# Shaping an antibody interface against a SnoaL-like protein

The target is a SnoaL-like domain-containing protein from Pseudomonadota: MHKIASYNQILESENMTLQLPDVVQAYFAVTNGGDAAQLASCFRSDATVSDERKTYEGTTAIEAWQQEARRAFIYQVQPLHALQGQGRLTVIAHLVGNFPGSPVQLSHVFTLEGGRIRSLEITPC

The starting binder is an antibody Fv: VH: EVQLVQSGAEVKKPGSSVKVSCKASGYVFTGNDMHWVRQAPGQGLEWIGEIYPSDGETNYNQKFKDRATLTVDKSTSTAYMELSSLRSEDTAVYYCARDFVGYFGLRAFAIWGQGTLVTVSS VL: DIQMTQSPSSVSASVGDRVTITCKASQGINNYLAWYQQKPGKSPKLLIYASNSLHSGVPSRFSDSGSGTDFTLTISSLQPEDFATYFCQQGFSSPLTFGGGTKVEIK

Modelled complex:
Amino acid sequence: MHKIASYNQILESENMTLQLPDVVQAYFAVTNGGDAAQLASCFRSDATVSDERKTYEGTTAIEAWQQEARRAFIYQVQPLHALQGQGRLTVIAHLVGNFPGSPVQLSHVFTLEGGRIRSLEITPC
Amino acid sequence: EVQLVQSGAEVKKPGSSVKVSCKASGYVFTGNDMHWVRQAPGQGLEWIGEIYPSDGETNYNQKFKDRATLTVDKSTSTAYMELSSLRSEDTAVYYCARDFVGYFGLRAFAIWGQGTLVTVSS
Amino acid sequence: DIQMTQSPSSVSASVGDRVTITCKASQGINNYLAWYQQKPGKSPKLLIYASNSLHSGVPSRFSDSGSGTDFTLTISSLQPEDFATYFCQQGFSSPLTFGGGTKVEIK
Repeated sequence: MHKIASYNQILESENMTLQLPDVVQAYFAVTNGGDAAQLASCFRSDATVSDERKTYEGTTAIEAWQQEARRAFIYQVQPLHALQGQGRLTVIAHLVGNFPGSPVQLSHVFTLEGGRIRSLEITPC
Repeated sequence: EVQLVQSGAEVKKPGSSVKVSCKASGYVFTGNDMHWVRQAPGQGLEWIGEIYPSDGETNYNQKFKDRATLTVDKSTSTAYMELSSLRSEDTAVYYCARDFVGYFGLRAFAIWGQGTLVTVSS
Repeated sequence: DIQMTQSPSSVSASVGDRVTITCKASQGINNYLAWYQQKPGKSPKLLIYASNSLHSGVPSRFSDSGSGTDFTLTISSLQPEDFATYFCQQGFSSPLTFGGGTKVEIK
């Protein structure tokens, strides 16, 4: 009981102190409960999202990707850690939901251009 | 509206090959794995393999590895399944089916083609 | 390969009956289990995925329970449109494999 409560408080504190670019904060906020149509405003028109195997090019495909994922499962995404370097931002996020294999941590590697996401790569840690 | 429309029924002789097409519409073709599943008359379902249209990577059921070839044509959003060295036991309805997005590793099929009957007889 | 053993192979039931269908995997599949309904001459229709997630538009009388290797599809009150063949499928490991099917027939 005590350890579980302390762990959750640590995660919330780390998230509150995590310094993310505005557009990346908006991405996670939209993903966690926002309208998937608002996701397009986080991305450049020619942006890509990929997991290890699948790539979604352009805002129409990216919106469809999130809409299909949200239709399939109920989940939350919590950023834990971020590393900046060489024009890339790596965010480790904790995912919890009703999907098989929950909970899981996933690496999110962003590249930004003009205050918008140019590319996002999501992989296992 | 997401649809998978397959080519028409085929009658083939033993030893020949068949190539079944599956035209996708209503979604980004390169965004999901395409799977092929067959069903012999009065029988259960048997997975043949999968292809990821973006890069053409395939994964076959070992039972079919030497005879099945999965390909795609991204320009027409069409997947193909070719089965060679046909035998009478290959008589079945062949389905294409699309999986969910790969984000959660989910491999279940909400969207199926209408099926293509392939009959192999002398 | 993961073997999916489905039982019974058929069941006779009346409208309003509770029907249960079991599916056993030869090893753990971490709840990567789907159920399909198939009517003669039609493609399979997804009912349930990831063990207990009901696909959009599927009536709530359909449910799944179980974990690990043992799963049960339940139709709480059989309706006339539910007379069909039902298949389970594991999505955990390639090759993807299906149960042998359960035909639900009118009594």

Binder residues are marked HC (heavy chain) or LC (light chain), and unmarked residues belong to the target. Numbering runs sequentially along each chain.

The site has a charged region, where R53, K54 and E68 form salt bridges with the heavy chain, and a largely nonpolar region around A72, F73, Y75, F99 and P100, which meets CDR-H3 and the light chain. CDR-H1 lies against Y56 and A61. All structures and binding outcomes here come from computer models, and none is measured.

## CDR-H3 and CDR-L1

Step 1 makes HC F104→L in the starting design, our initial running best. The phenylalanine, in CDR-H3, rests against F73, Y75 and F99. Predicted binding after the mutation is worse than that of the running best. The variant cannot be placed reliably on the target, so its contacts are unknown. Leucine probably offers these aromatic residues too little surface, and phenylalanine stays.

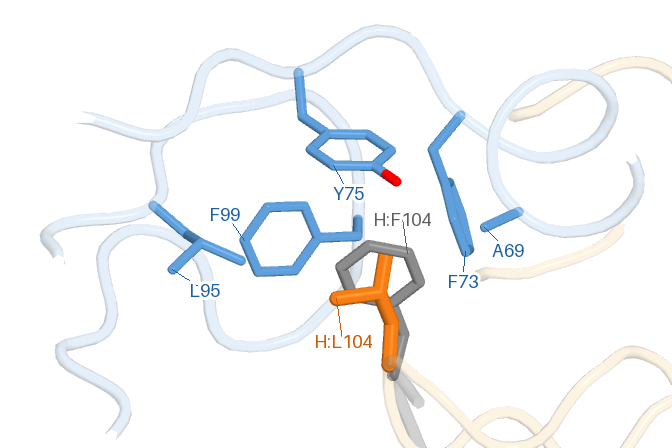
HC F104→L is shown near F73, Y75 and F99, with the old side chain gray, the new one orange and target residues blue. The close-ups each come from a single predicted structure, whose polar contacts are dashed; the text counts only contacts that most of the models share.

Step 2, HC D99→Y, replaces a CDR-H3 aspartate that forms a salt bridge with K54. The computed outcome, with the running best as the point of comparison, is a wash. The tyrosine lies against P100, and the binder adopts a different pose. New packing may offset the lost charge pair, although the shift makes this hard to judge. Aspartate is retained.

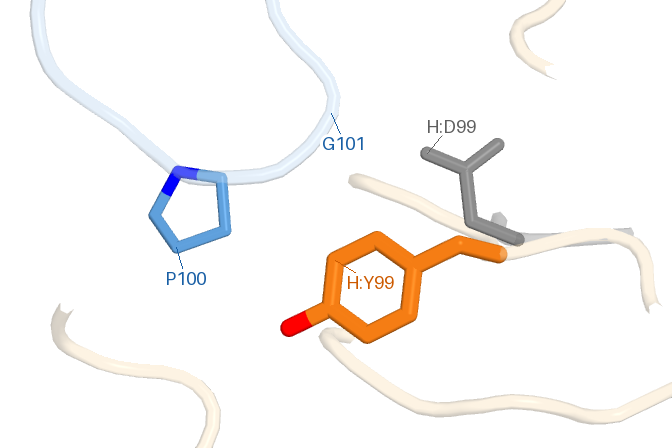
HC D99→Y is shown near P100 and G101, with the old binder laid onto the new pose.

Step 3 is HC F100→W. This CDR-H3 phenylalanine contacts A72, and its backbone hydrogen-bonds to K54. Modelling suggests poorer binding to the target. No dependable pose emerges, perhaps because the larger indole lacks room beside the target helix. The mutation is dropped.

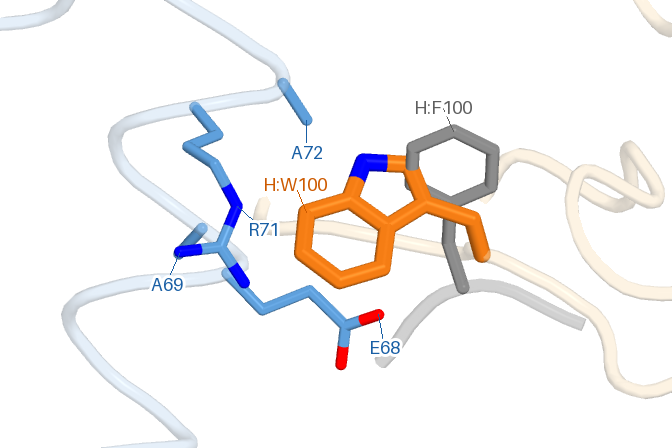
HC F100→W is shown near E68 and A72, with the variant laid onto the earlier design's pose.

Step 4, LC Y32→F, removes the hydroxyl from a CDR-L1 tyrosine that leans on P100. The variant's predicted affinity, set against the running best, comes out behind. Its placement is uncertain. Since the ring survives, the loss suggests a role for the hydroxyl that the starting contacts do not reveal. Tyrosine stays.

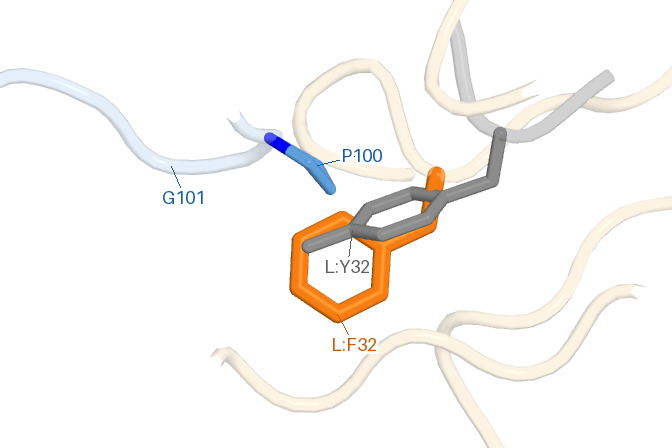
LC Y32→F is shown beside P100 and G101.

Step 5, HC F104→W, enlarges the ring that meets F73, Y75 and F99. The prediction is that this reduces binding. The modelled complex is too uncertain to inspect, but with leucine also unfavorable, the aromatic cluster seems to select for the size and shape of phenylalanine, which is kept.

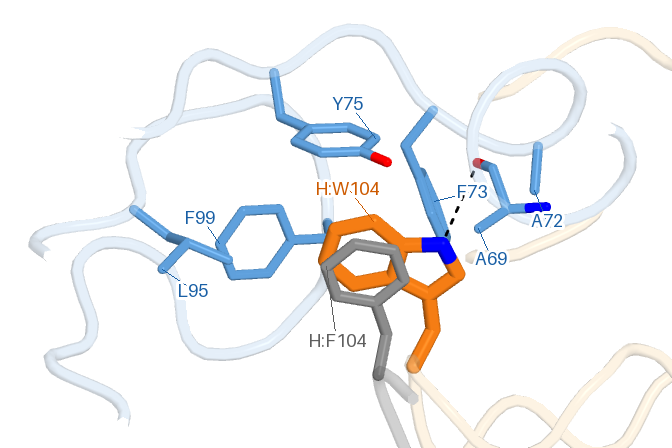
HC F104→W is shown among F73, Y75, L95 and F99.

Step 6, LC Y32→T, exchanges the ring against P100 for a short, branched side chain with a hydroxyl. The calculation places it below the running best, and it yields no trustworthy pose. Taken with step 4, this suggests that neither a ring nor a hydroxyl is enough alone. Tyrosine, which holds its hydroxyl at the far end of a ring, remains.

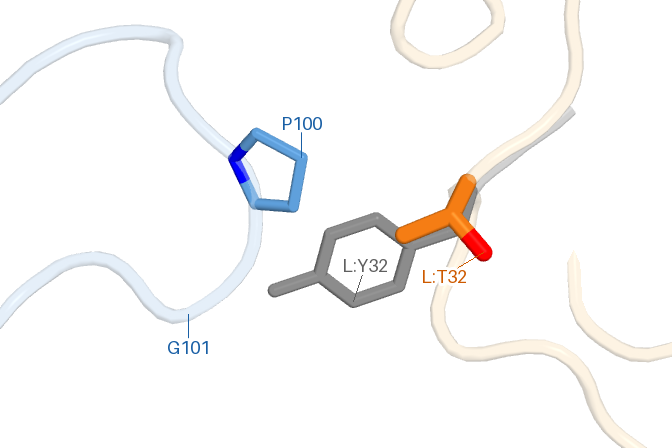
LC Y32→T is shown beside P100 and G101.

## CDR-H2 and CDR-L2

Step 7, HC E50→D, shortens a CDR-H2 glutamate that only grazes R53. Predicted binding is on par with that of the running best. The aspartate makes no consistent contact with the target, and HC Y52 loses its packing against R53. These contacts apparently contribute little here, and the mutation is not carried forward.

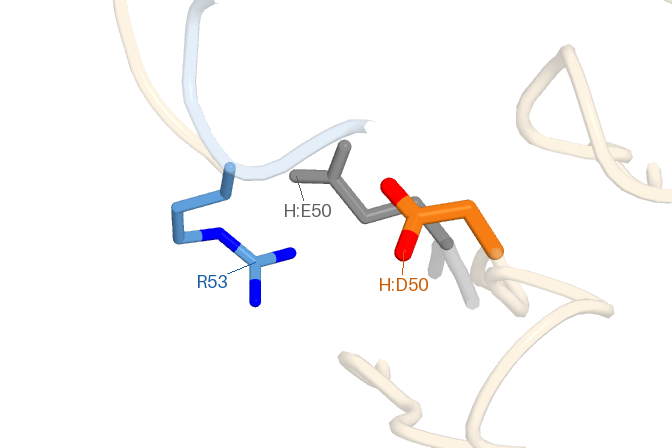
HC E50→D is shown with R53.

Step 8 is LC S53→N, at a CDR-L2 serine in marginal contact with F73. The computed outcome relative to the running best is a gain. Asparagine sits against F73 and hydrogen-bonds to both the backbone and the side chain of N98. Elsewhere, HC Y103 gains contact with A69, while HC Y52 loses its packing against R53. The longer amide, able to donate and accept hydrogen bonds, probably reaches partners that serine cannot. This variant becomes the running best.

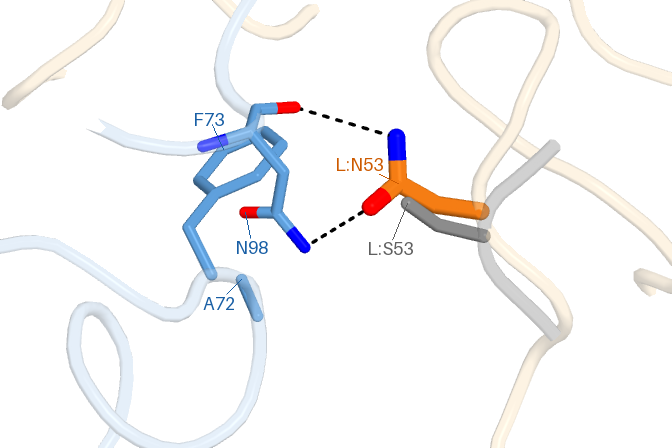
LC S53→N is shown with A72, F73 and N98.

## CDR-H3 along the target helix and aromatic cluster

Step 9 adds HC F100→L, replacing the ring that lies against A72. Modelling suggests far better binding to the target. The leucine itself only brushes E68 and A72, but other contacts change. HC V101 gains A72 and gives up W65, HC Y52 returns to R53, and LC Y32 hydrogen-bonds to the backbone of P100. A smaller nonpolar residue may let the whole interface settle more comfortably, which would also fit the loss with tryptophan. The running best now carries both LC S53→N and HC F100→L.

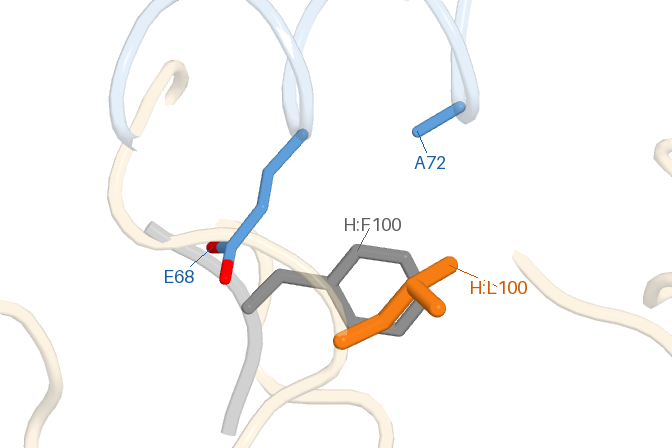
HC F100→L is shown beside E68 and A72.

Step 10 tries HC F104→L in this new background, where the phenylalanine touches F73, Y75, L95 and F99. Predicted affinity comes out far behind the running best, and no reliable arrangement is found. The preference for phenylalanine thus holds in both backgrounds, probably because its flat ring fits this cluster closely. It stays.

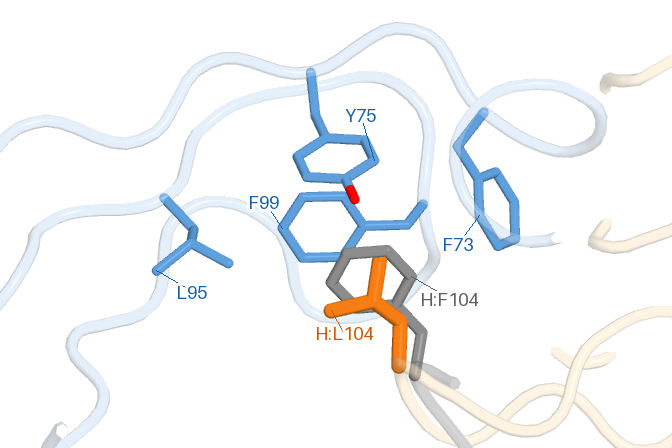
HC F104→L is shown among F73, Y75, L95 and F99.

Step 11, HC V101→Y, alters a CDR-H3 valine nestled against E68, A69 and A72. The mutation is predicted to reduce binding greatly. The variant's contacts cannot be assigned with confidence. A compact valine plausibly fits against the helix where a long aromatic side chain would crowd it, and valine is retained.

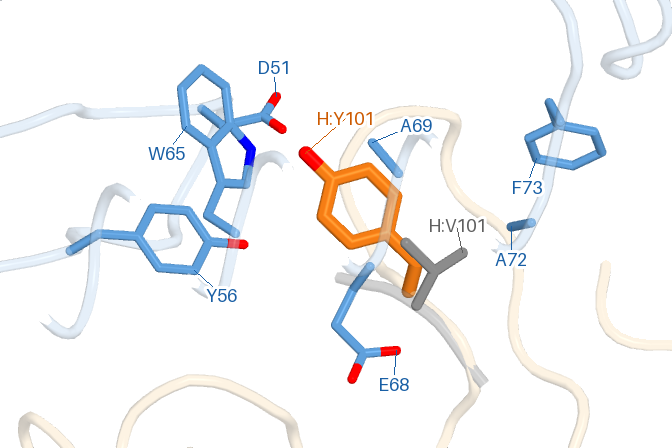
HC V101→Y is shown near W65, E68, A69 and A72.

Step 12, HC L100→Q, puts a polar amide where leucine lightly meets E68 and A72. The calculation places it far below the running best, with the pose left in doubt. Being less bulky than phenylalanine is evidently not sufficient. Glutamine may pay a price for shedding water without finding hydrogen-bond partners, so the position seems to need nonpolar character too. Leucine stays.

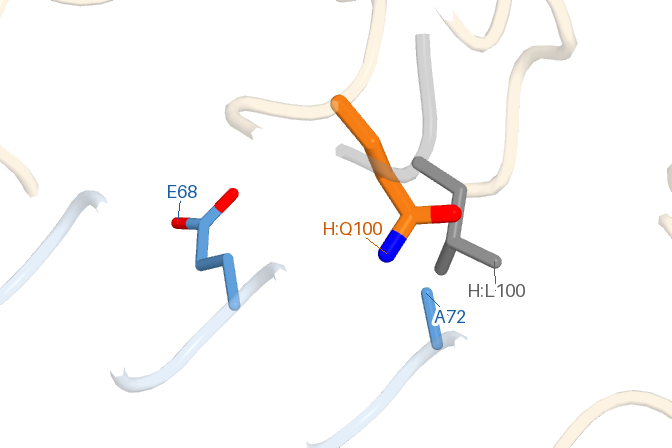
HC L100→Q is shown beside E68 and A72.

## The light chain around F73

Step 13 is LC Y49→V. This framework tyrosine lies against A72 and F73 and hydrogen-bonds to the backbone of A72. Predicted binding is far worse than that of the running best. The model offers no convincing complex, but valine has no hydroxyl and is probably too short to reproduce the packing. Tyrosine is kept, a reminder that framework residues can belong to the binding surface.

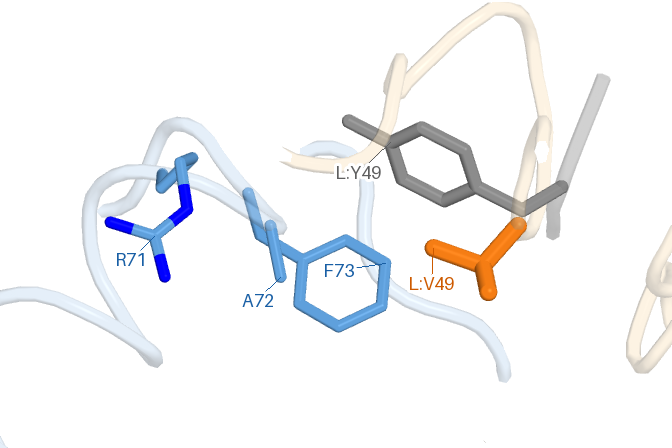
LC Y49→V is shown with R71, A72 and F73.

Step 14, LC A50→L, enlarges a CDR-L2 alanine that contacts F73 and P100. The computed outcome against the running best is a large loss. Where the variant would sit is unclear. A methyl group probably fills the available space already, so that leucine would push the surfaces apart. Alanine remains.

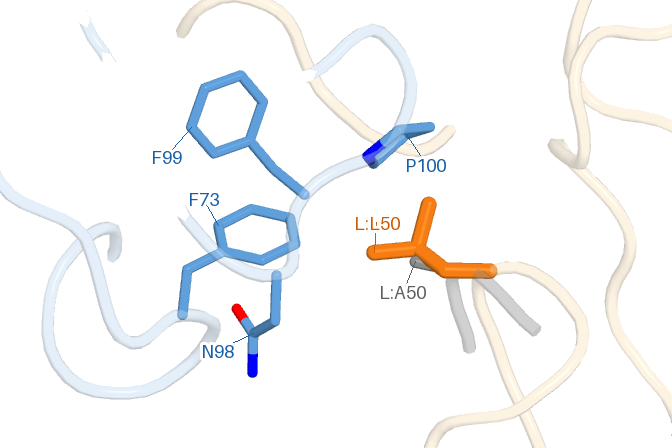
LC A50→L is shown near F73, N98, F99 and P100.

## CDR-H1 beside Y56

Step 15, HC G31→N, adds a side chain to a CDR-H1 glycine that makes only glancing contact with Y56 in the running best. Modelling suggests far better binding to the target. Asparagine rests against Y56 and A61 and hydrogen-bonds to the backbone of A61. Elsewhere, the bond from LC N53 to the N98 backbone, which comes and goes between models, reappears, and LC Y32 loses its bond to the P100 backbone. The new side chain likely fills space that glycine left empty while satisfying a polar partner. The mutation is kept.

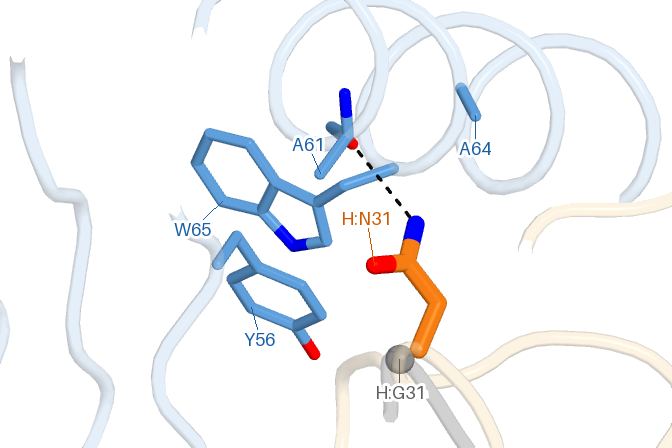
HC G31→N is shown with Y56, A61, A64 and W65.

## The whole interface

The best design overall combines LC S53→N, HC F100→L and HC G31→N. Its interface is modelled with confidence, and it is predicted to bind far better than the start.

Its sequence is: VH: EVQLVQSGAEVKKPGSSVKVSCKASGYVFTNNDMHWVRQAPGQGLEWIGEIYPSDGETNYNQKFKDRATLTVDKSTSTAYMELSSLRSEDTAVYYCARDLVGYFGLRAFAIWGQGTLVTVSS VL: DIQMTQSPSSVSASVGDRVTITCKASQGINNYLAWYQQKPGKSPKLLIYASNNLHSGVPSRFSDSGSGTDFTLTISSLQPEDFATYFCQQGFSSPLTFGGGTKVEIK

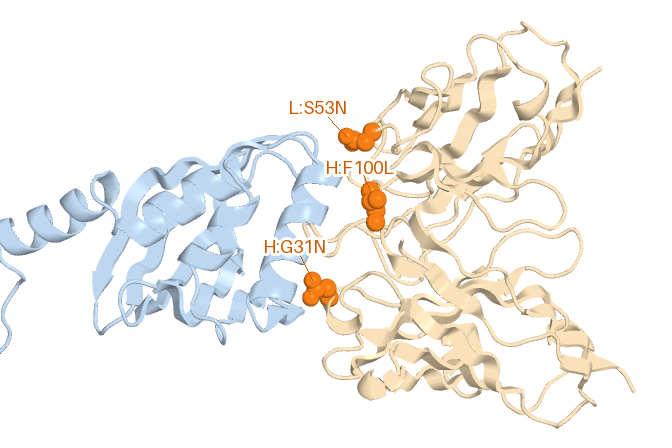
The final complex is shown with the target pale blue, the binder pale orange and the side chains that differ from the start as orange spheres.

Across the target's nonpolar region, the predictions favor closely fitted aromatic residues: phenylalanine at HC 104 against F73, Y75, L95 and F99, tyrosine at LC 49 against A72 and F73, and tyrosine at LC 32 against P100. Alongside these they favor modest nonpolar side chains, namely leucine at HC 100, valine at HC 101 and alanine at LC 50. At HC 31 and LC 53 they favor asparagine, which combines packing with hydrogen bonding to the target backbone.

In the charged region, the modelled design pairs HC D33 with R53 and K54, HC R98 with E68, and HC D99 with K54. Of these binder residues only HC D99 is varied, with little predicted effect, so the value of the salt bridges remains open.

The predictions argue against added bulk at HC 100, HC 101 and LC 50, against a polar amide at HC 100, against resizing HC F104, and against trimming LC Y32 or LC Y49.